Target, a DUF4911 domain-containing protein from Caldilineaceae: MSQGLNCRILVKQHLSDRWAEWFGGLHVQNLPTGEALLFGTVPDHAALYGVLTHMRDLDVQILSVDAIPVDLPEPHADLPAATAGR

Starting antibody Fv: VH: EVQLVESGGGLVQPGGSLRLSCAASGYSLRHYAMNWVRQAPGKGLEWVGMIAFALGQTRYNQKFKDRFTISVDKSKNTLYLQMNSLRAEDTAVYYCAREDDYFSIDTRFYWGQGTLVTVSS VL: DIQMTQSPSSLSASVGDRVTITCRASKTIKKYLAWYQQKPGKAPKLLIYSASSLESGVPSRFSGSGSGTDFTLTISSLQPEDFATYYCQQDYSDPLTFGQGTKVEIK

Co-folded model of the target and the binder:
């Protein structure tokens, strides 16, 4: 199993889908109240800091950051144990 | 007022190369995405590509990726379009366009006057 | 690539007429659409961004509407200075693409 981070980042403005790849490939949900929620999984803390650095360089106003360690699925990780043993 | 001035257009033979310039005055390009858009005579608009200065990223219409290169010279506050292996169909007016708030859904283009490139034997 | 199709290709109208131009995207572009006006020999000029937001300094007779795949530019009372070619542009995904243009002729 690989260790990653499940992230939720709330920012003050709506973001363009064209630039989602620069935010660690996180999903972007533009909220009706004018904020945007970026969410999904990044591989490690360095990836998270990279996303935050890009947000700072773009003058994106970060309202909150939540990150929780999670196990990342490996390729074929959801195959039955029979594949691994049998 | 947006102040963008393209230059470097002219007549070039097929297979030749040409470098276009787009100079911004009164402000720094580092806060914007800068785009190249062309318009063949009597035709519509075609996006060539862009550079997002803060992200260090260029993006191209794949039609041009192998022949055209977009760059910026920070010390001269100048955007460039290097065009190689030019063909007759590359004949067009080439515009640079400043893209404001390019990271947001409210992005907008503000255009220079354009420079004419003619590719002819 | 997302194709943008404008309708009509050209139209003739009288001063004071209400003019409607449509733009259809081949895939949803949400509200990532701008309208530009281009007069002969000039660069395009921004009219509408984000489908319906009026650019500063643009007369209020211009309005935009729509989301998803179908968009409309409306000129509520055509003026002599409005004869031009109008383009829609999507900025949802690369490559950025424009409609083929709609030429508006007075009279």
């Amino acid at each position: 199993m690989s260790q990653g981070l499940n992230c939720r980042i709330l920012v003050k403005q709506h973001l363009s889908d064209r630039w989602a790849e620069w935010f660690g490939g996180l999903h972007v949900q533009n909220l009706p109240t004018g904020e945007a929620l970026l969410f999904g999984t990044v591989p490690d803390h360095a990836a998270l800091y990279g996303v935050l650095t890009h947000m700072r360089d773009l003058d994106v106003q970060i309202l909150s950051v939540d990150a929780i360690p999670v196990d990342l699925p490996e390729p074929h990780a959801d195959l039955p144990a029979a594949t691994a043993g049998r | 007022e947006v102040q963008l001035v393209e230059s470097g257009g002219g007549l070039v033979q097929p297979g030749g190369s040409l470098r276009l310039s787009c100079a911004a005055s009164g402000y720094s390009l580092r806060h914007y995405a800068m785009n190249w858009v062309r318009q063949a005579p009597g035709k519509g608009l075609e996006w060539v590509g862009m550079i997002a200065f803060a992200l260090g990223q260029t993006r191209y219409n794949q039609k041009f990726k192998d022949r055209f290169t977009i760059s910026v010279d920070k010390s001269k506050n100048t955007l460039y379009l290097q065009m190689n292996s030019l063909r007759a169909e590359d004949t067009a007016v080439y515009y640079c366009a400043r893209e404001d708030d390019y990271f947001s859904i409210d992005t907008r283009f503000y255009w220079g006057q354009g420079t004419l490139v003619t590719v002819s034997s | 690539d997302i194709q943008m199709t404008q309708s009509p290709s050209s139209l003739s109208a009288s001063v004071g007429d209400r003019v409607t131009i449509t733009c259809r995207a081949s895939k949803t572009i949400k509200k990532y659409l701008a309208w530009y006006q281009q007069k002969p020999g000039k660069a395009p000029k921004l009219l509408i961004y984000s489908a319906s937001s009026l650019e500063s300094g643009v007369p209020s007779r211009f309005s935009g509407s729509g989301s998803g795949t179908d968009f409309t530019l409306t000129i509520s009372s055509l003026q002599p200075e409005d004869f031009a070619t109008y383009y829609c542009q999507q900025d949802y995904s690369d490559p950025l693409t424009f409609g083929q243009g709609t030429k508006v002729e007075i009279k």

The site comprised two stretches of the target. One ran from Q13 to W22, with charged D17, R18 and E21 beside aromatic W19 and W22. The other included H54 and D57 to V60. Binder residues are marked VH or VL and numbered sequentially along each chain; unmarked residues belong to the target. All structures and effects on binding here are a model's predictions, presumably reasonable but never measured.

## Round 1

VH R59V + VL D94E + VL L96Y changed three neighbours of R18. VH R59 had hydrogen-bonded to its backbone and paired with E21, VL D94 had formed a salt bridge with it, and VL L96 had rested against it. Relative to the starting design, the first reference, predicted affinity was lowered. The variant could not be placed reliably, perhaps because valine lacks the charge and reach to pair with E21.

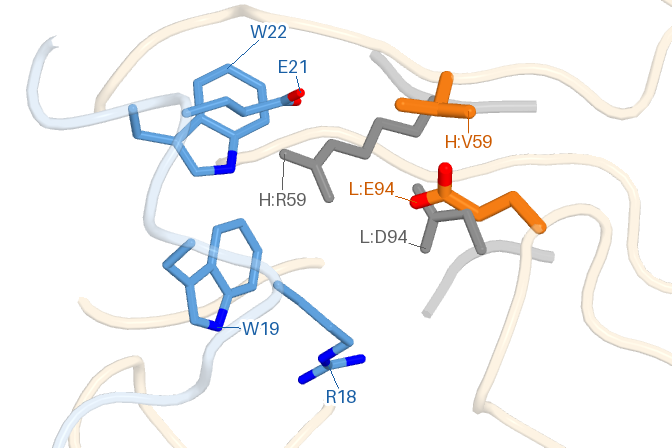
VH R59V + VL D94E beside R18, W19, E21 and W22, with old side chains gray, new ones orange and target residues blue. Only one of the repeated predictions is pictured each time, with dashes for its possible hydrogen bonds; some don't hold up in repeat predictions, and the text doesn't count them.

## Round 2

In VH L55D + VL Y32F + VL D94E, the leucine had touched W19, W22, H54 and L58, the tyrosine had hydrogen-bonded to D17, and the aspartate had paired with R18. The modelled binder appeared to hold the target less tightly. Its position was uncertain, but a charge beside nonpolar residues and the loss of the tyrosine hydroxyl were both plausible costs.

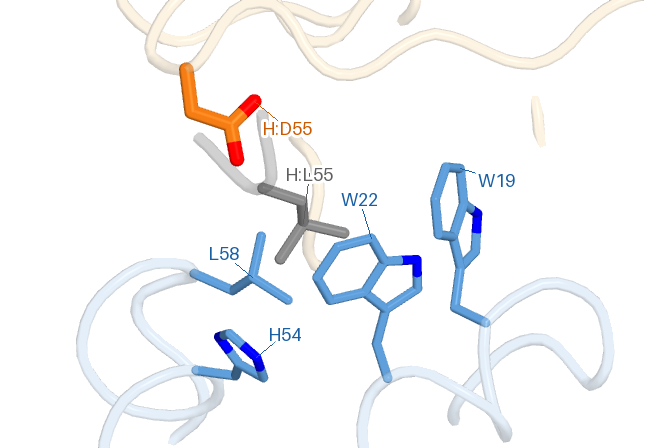
VH L55D laid onto the earlier pose, with W19, W22, H54 and L58.

## Round 3

VH A54K + VH F103L replaced an alanine grazing D57 and L58 and a phenylalanine lying against Q13 and L58. The design ended up a stronger predicted binder and became the reference. VH K54 hydrogen-bonded to the D57 backbone, while VH L103 kept a backbone bond to S16 and nestled against W19 and L58. Lysine may have suited that acidic edge, or leucine the nonpolar patch; the two were not separated.

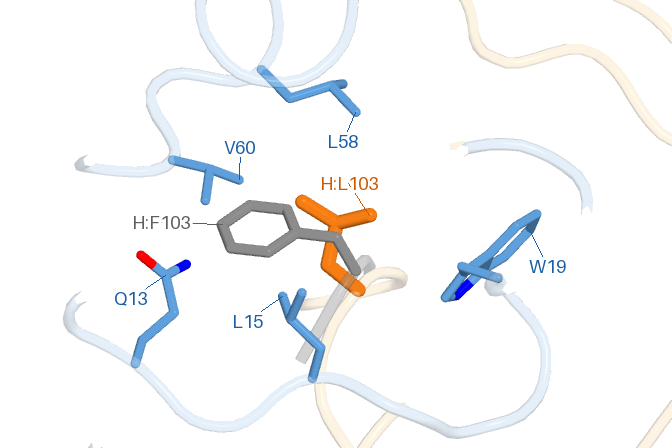
VH F103L among Q13, L15, W19, L58 and V60.

## Round 4

VH R59Y + VH E99D + VL L96F altered, respectively, a salt bridge to E21, a salt bridge to R18 and packing against R18. Computed affinity fell far below that of the reference. No dependable complex emerged. Tyrosine gave up the positive charge, and a shorter acid and a bulkier ring may have fitted R18 poorly.

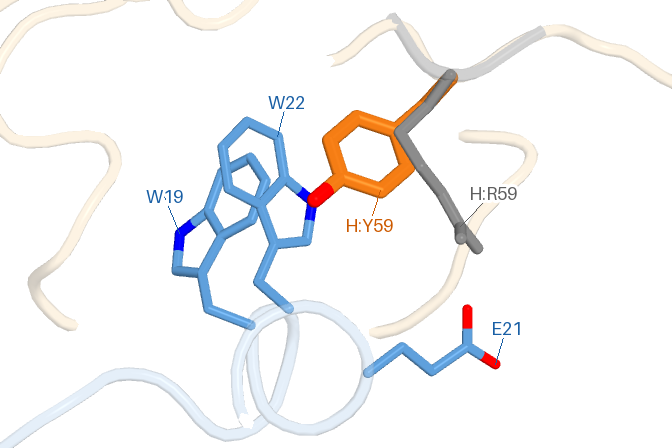
VH R59Y superimposed on the earlier pose, near W19, E21 and W22.

## Round 5

VH E99Y + VH L103T + VL D94N replaced both acids paired with R18, plus the leucine against W19 and L58. Binding appeared much looser in the prediction. The model settled on no clear arrangement. Leaving R18 without a countercharge could have been responsible, as could putting a small polar residue on the nonpolar patch.

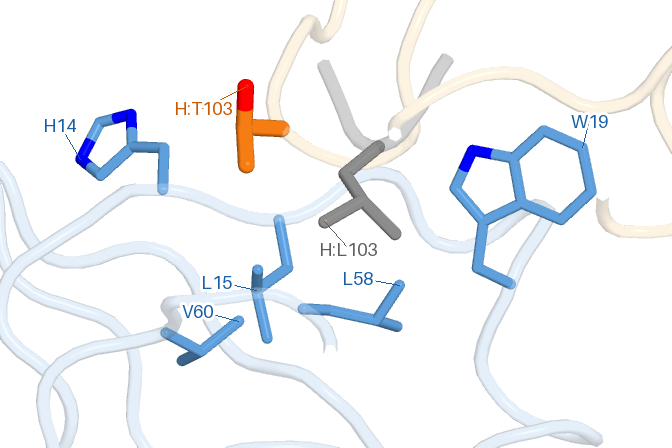
VH L103T with H14, L15, W19, L58 and V60.

## Round 6

Before VH A52L + VL K30N + VL D91E, the alanine had touched W22, the lysine had paired with D17, and the aspartate had brushed S16 and R18. The variant was predicted to bind much like the reference, which was retained. VH L52 met W19, VL E91 remained marginal, and VL N30 lost the salt bridge. That bridge seemed dispensable, unless the larger leucine compensated.

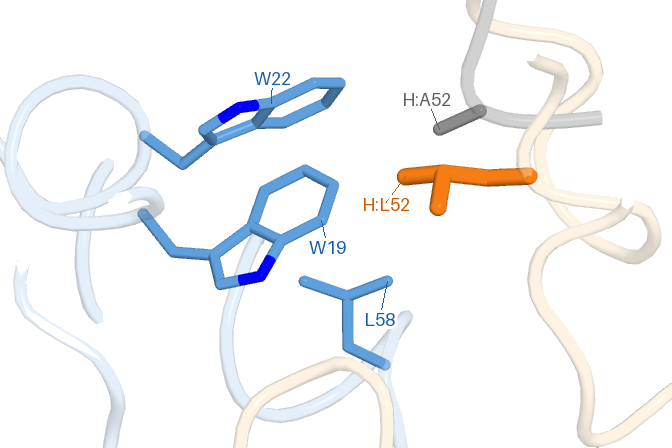
VH A52L next to W19, W22 and L58.

## Round 7

VH Q57Y + VL S93E exchanged a glutamine resting on W22 and a serine with no lasting contact. Predicted affinity dropped relative to the reference. VH Y57 lay against W22 and H54, and VL E93 scarcely reached R18. Meanwhile VH A52 left W22 and VH K54 lost its bond to D57, so the ring may have displaced its own loop.

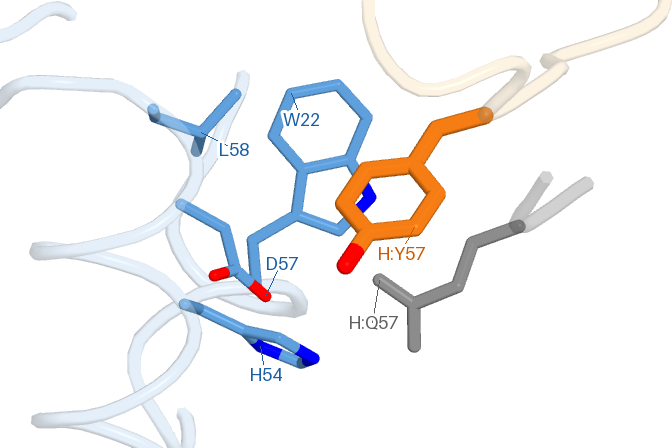
VH Q57Y facing W22, H54, D57 and L58.

## Round 8

VH Q57T + VH Y102R replaced the same glutamine and a tyrosine that met W19 through packing and a backbone hydrogen bond. With these substitutions, the binder was expected to grip far less tightly. New contacts could not be assigned. A charge in place of a ring beside W19 was a likely problem, although the threonine may have contributed.

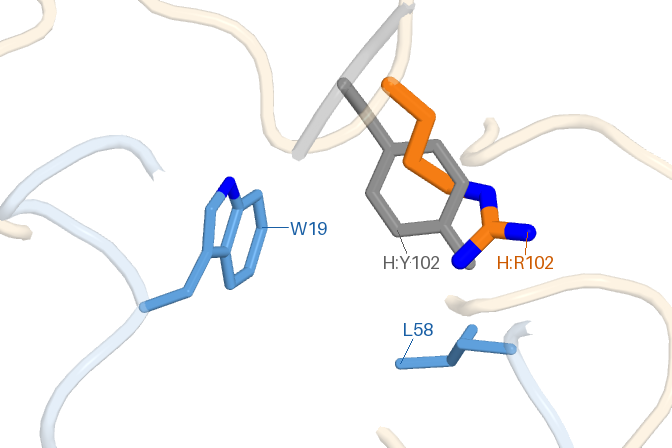
VH Y102R overlaid on the earlier pose, beside W19 and L58.

## Round 9

VH L103G alone removed a side chain seated against W19 and L58. It left a much weaker predicted binder, with no reliable placement. Glycine could in principle still make the backbone bond to S16, so the cause was probably lost nonpolar packing, a floppier CDR-H3 loop, or both.

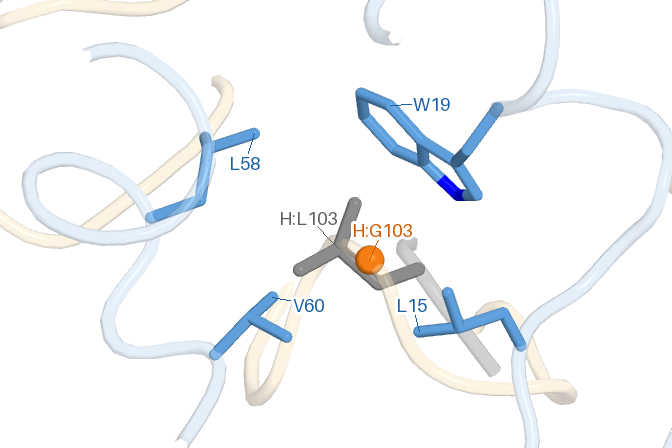
VH L103G with L15, W19, L58 and V60.

## Round 10

VH L55S + VH I105T shrank a leucine touching W22, D57 and L58 and an isoleucine touching S16. Computed affinity was neither clearly raised nor lowered, and the reference stood. Both new residues made only glancing contact, while VH K54 traded its D57 bond for contact with D59. Neither large side chain seemed essential.

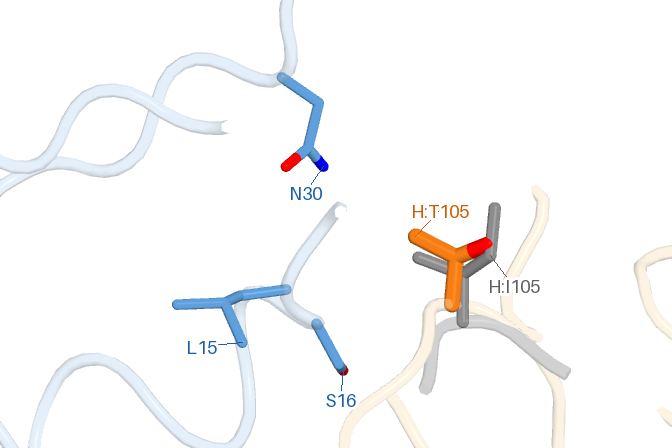
VH I105T near L15, S16 and N30.

## Round 11

VH L55I + VH L103F changed the leucine by W22, D57 and L58, and restored phenylalanine at the position against W19 and L58. The modelled binder appeared to hold about as tightly and was not adopted. VH I55 kept W22 and D57, and VH F103 reached Q13, L58, D59 and V60. Either large hydrophobic residue seemed acceptable at VH 103.

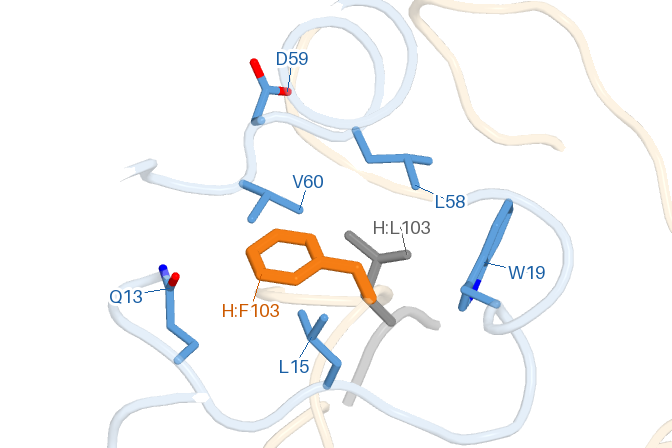
VH L103F among Q13, L15, W19, L58, D59 and V60.

## Round 12

VH M50L swapped a methionine lying against W19. The design ended up level with the reference in predicted binding, so methionine stayed. Leucine also met W19, and VL Y92 gained a backbone bond to R18. A similar nonpolar side chain apparently did the same job.

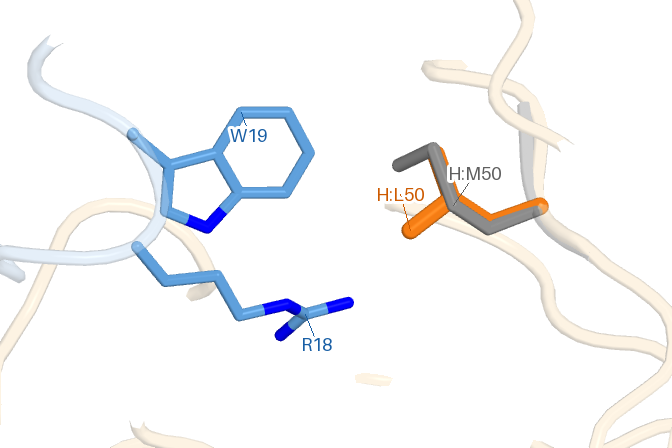
VH M50L beside R18 and W19, with the old binder laid onto the new pose.

## Round 13

In VH S104A + VH I105L + VL K30R, the serine had skimmed S16, the isoleucine had leaned on it, and the lysine had paired with D17. Predicted affinity was sharply lowered. No trustworthy complex resulted, and the earlier contacts did not explain so large a loss from such conservative substitutions.

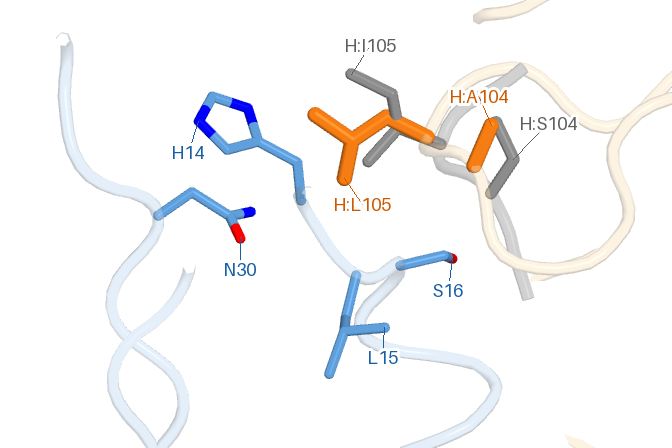
VH S104A + VH I105L with H14, L15, S16 and N30.

## Round 14

VL D94N, this time alone, neutralized one of the two acids paired with R18. The binder appeared to bind more tightly in the model and became the reference. VL N94 hydrogen-bonded to R18, VL Y92 gained a backbone bond to R18, and VH A33 and VH A52 met W19. With VH E99 still supplying a countercharge, the amide may have held R18 without repelling nearby E21. The loss in round 5 therefore probably depended on the other substitutions.

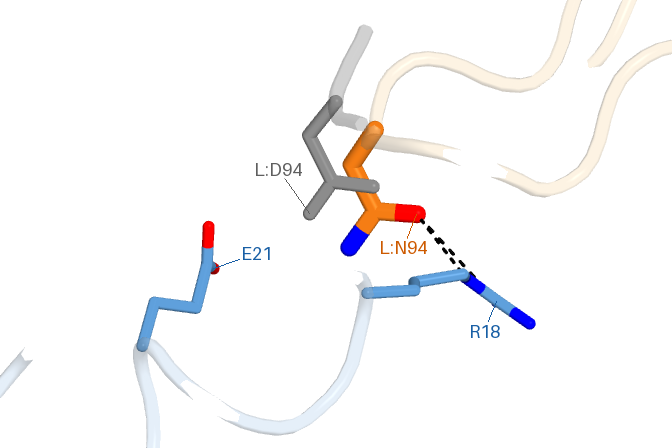
VL D94N next to R18 and E21.

## Round 15

VH H31D + VH L55R + VH Q57E replaced a histidine without stable contacts, a leucine against W22, H54, D57 and L58, and a glutamine touching W22 and bonded to H54. The result was a weaker predicted binder. VH D31 stayed clear of the target and VH E57 kept only its W22 packing. VH R55 paired with D57 but approached R56, where repulsion may have outweighed the new salt bridge.

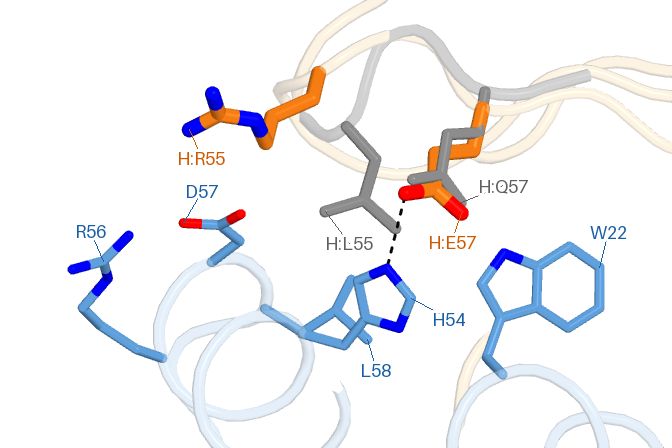
VH L55R + VH Q57E with W22, H54, R56, D57 and L58.

## Round 16

VH H31D + VH Q57E + VH T107F repeated two of those substitutions and added one in CDR-H3. Of the old residues, only the glutamine had steady partners, W22 and H54. Predicted affinity was raised, making this the reference. VH E57 hydrogen-bonded to both partners, VH F107 grazed R18, and VH D31 again had no steady contact. VL N94 also gained a bond to E21. The carboxylate plausibly suited the two ring NH donors, though its effect was not isolated, and the contrast pointed to VH L55R as the likely liability in round 15.

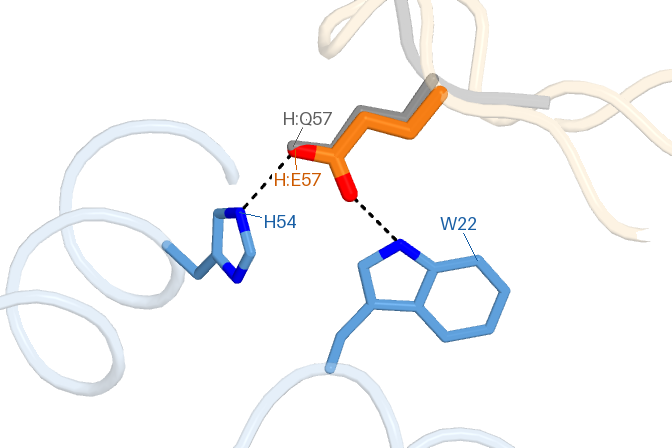
VH Q57E beside W22 and H54.

## The resulting design

The best design came from round 16 and was predicted to bind far better than the start. It carried VH H31D + VH A54K + VH Q57E + VH F103L + VH T107F + VL D94N.

Its sequence: VH: EVQLVESGGGLVQPGGSLRLSCAASGYSLRDYAMNWVRQAPGKGLEWVGMIAFKLGETRYNQKFKDRFTISVDKSKNTLYLQMNSLRAEDTAVYYCAREDDYLSIDFRFYWGQGTLVTVSS VL: DIQMTQSPSSLSASVGDRVTITCRASKTIKKYLAWYQQKPGKAPKLLIYSASSLESGVPSRFSGSGSGTDFTLTISSLQPEDFATYYCQQDYSNPLTFGQGTKVEIK

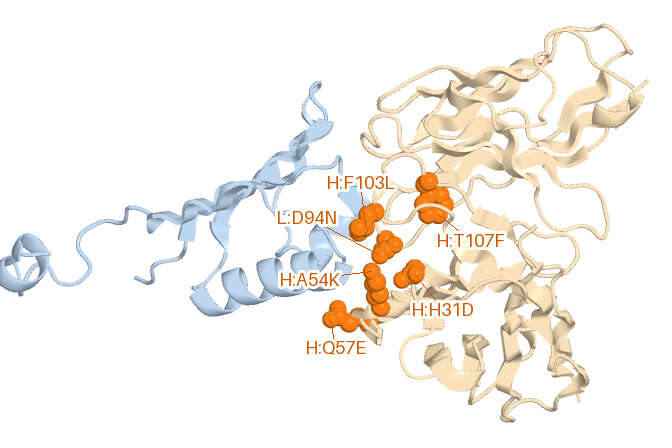
The whole final complex, with the target pale blue, the binder pale orange and side chains that differ from the start as orange spheres.

The predictions favored nonpolar cover for W19 and L58: leucine or phenylalanine at VH 103, the tyrosine at VH 102, and methionine or leucine at VH 50. Around R18 and E21 they favored VH E99, VH R59, VL L96 and a neutral amide at VL 94, although only the last was tested alone. The preferred design also had lysine at VH 54 paired with D59, glutamate at VH 57 bonded to W22 and H54, and VL Y32 bonded to D17.

The clearest thing to avoid was stripping the side chain from VH 103. Combined substitutions also argued, less directly, against a charge at VH 55 or VH 102, a bulky ring at VH 57 or VL 96, and leaving R18 with no acidic partner.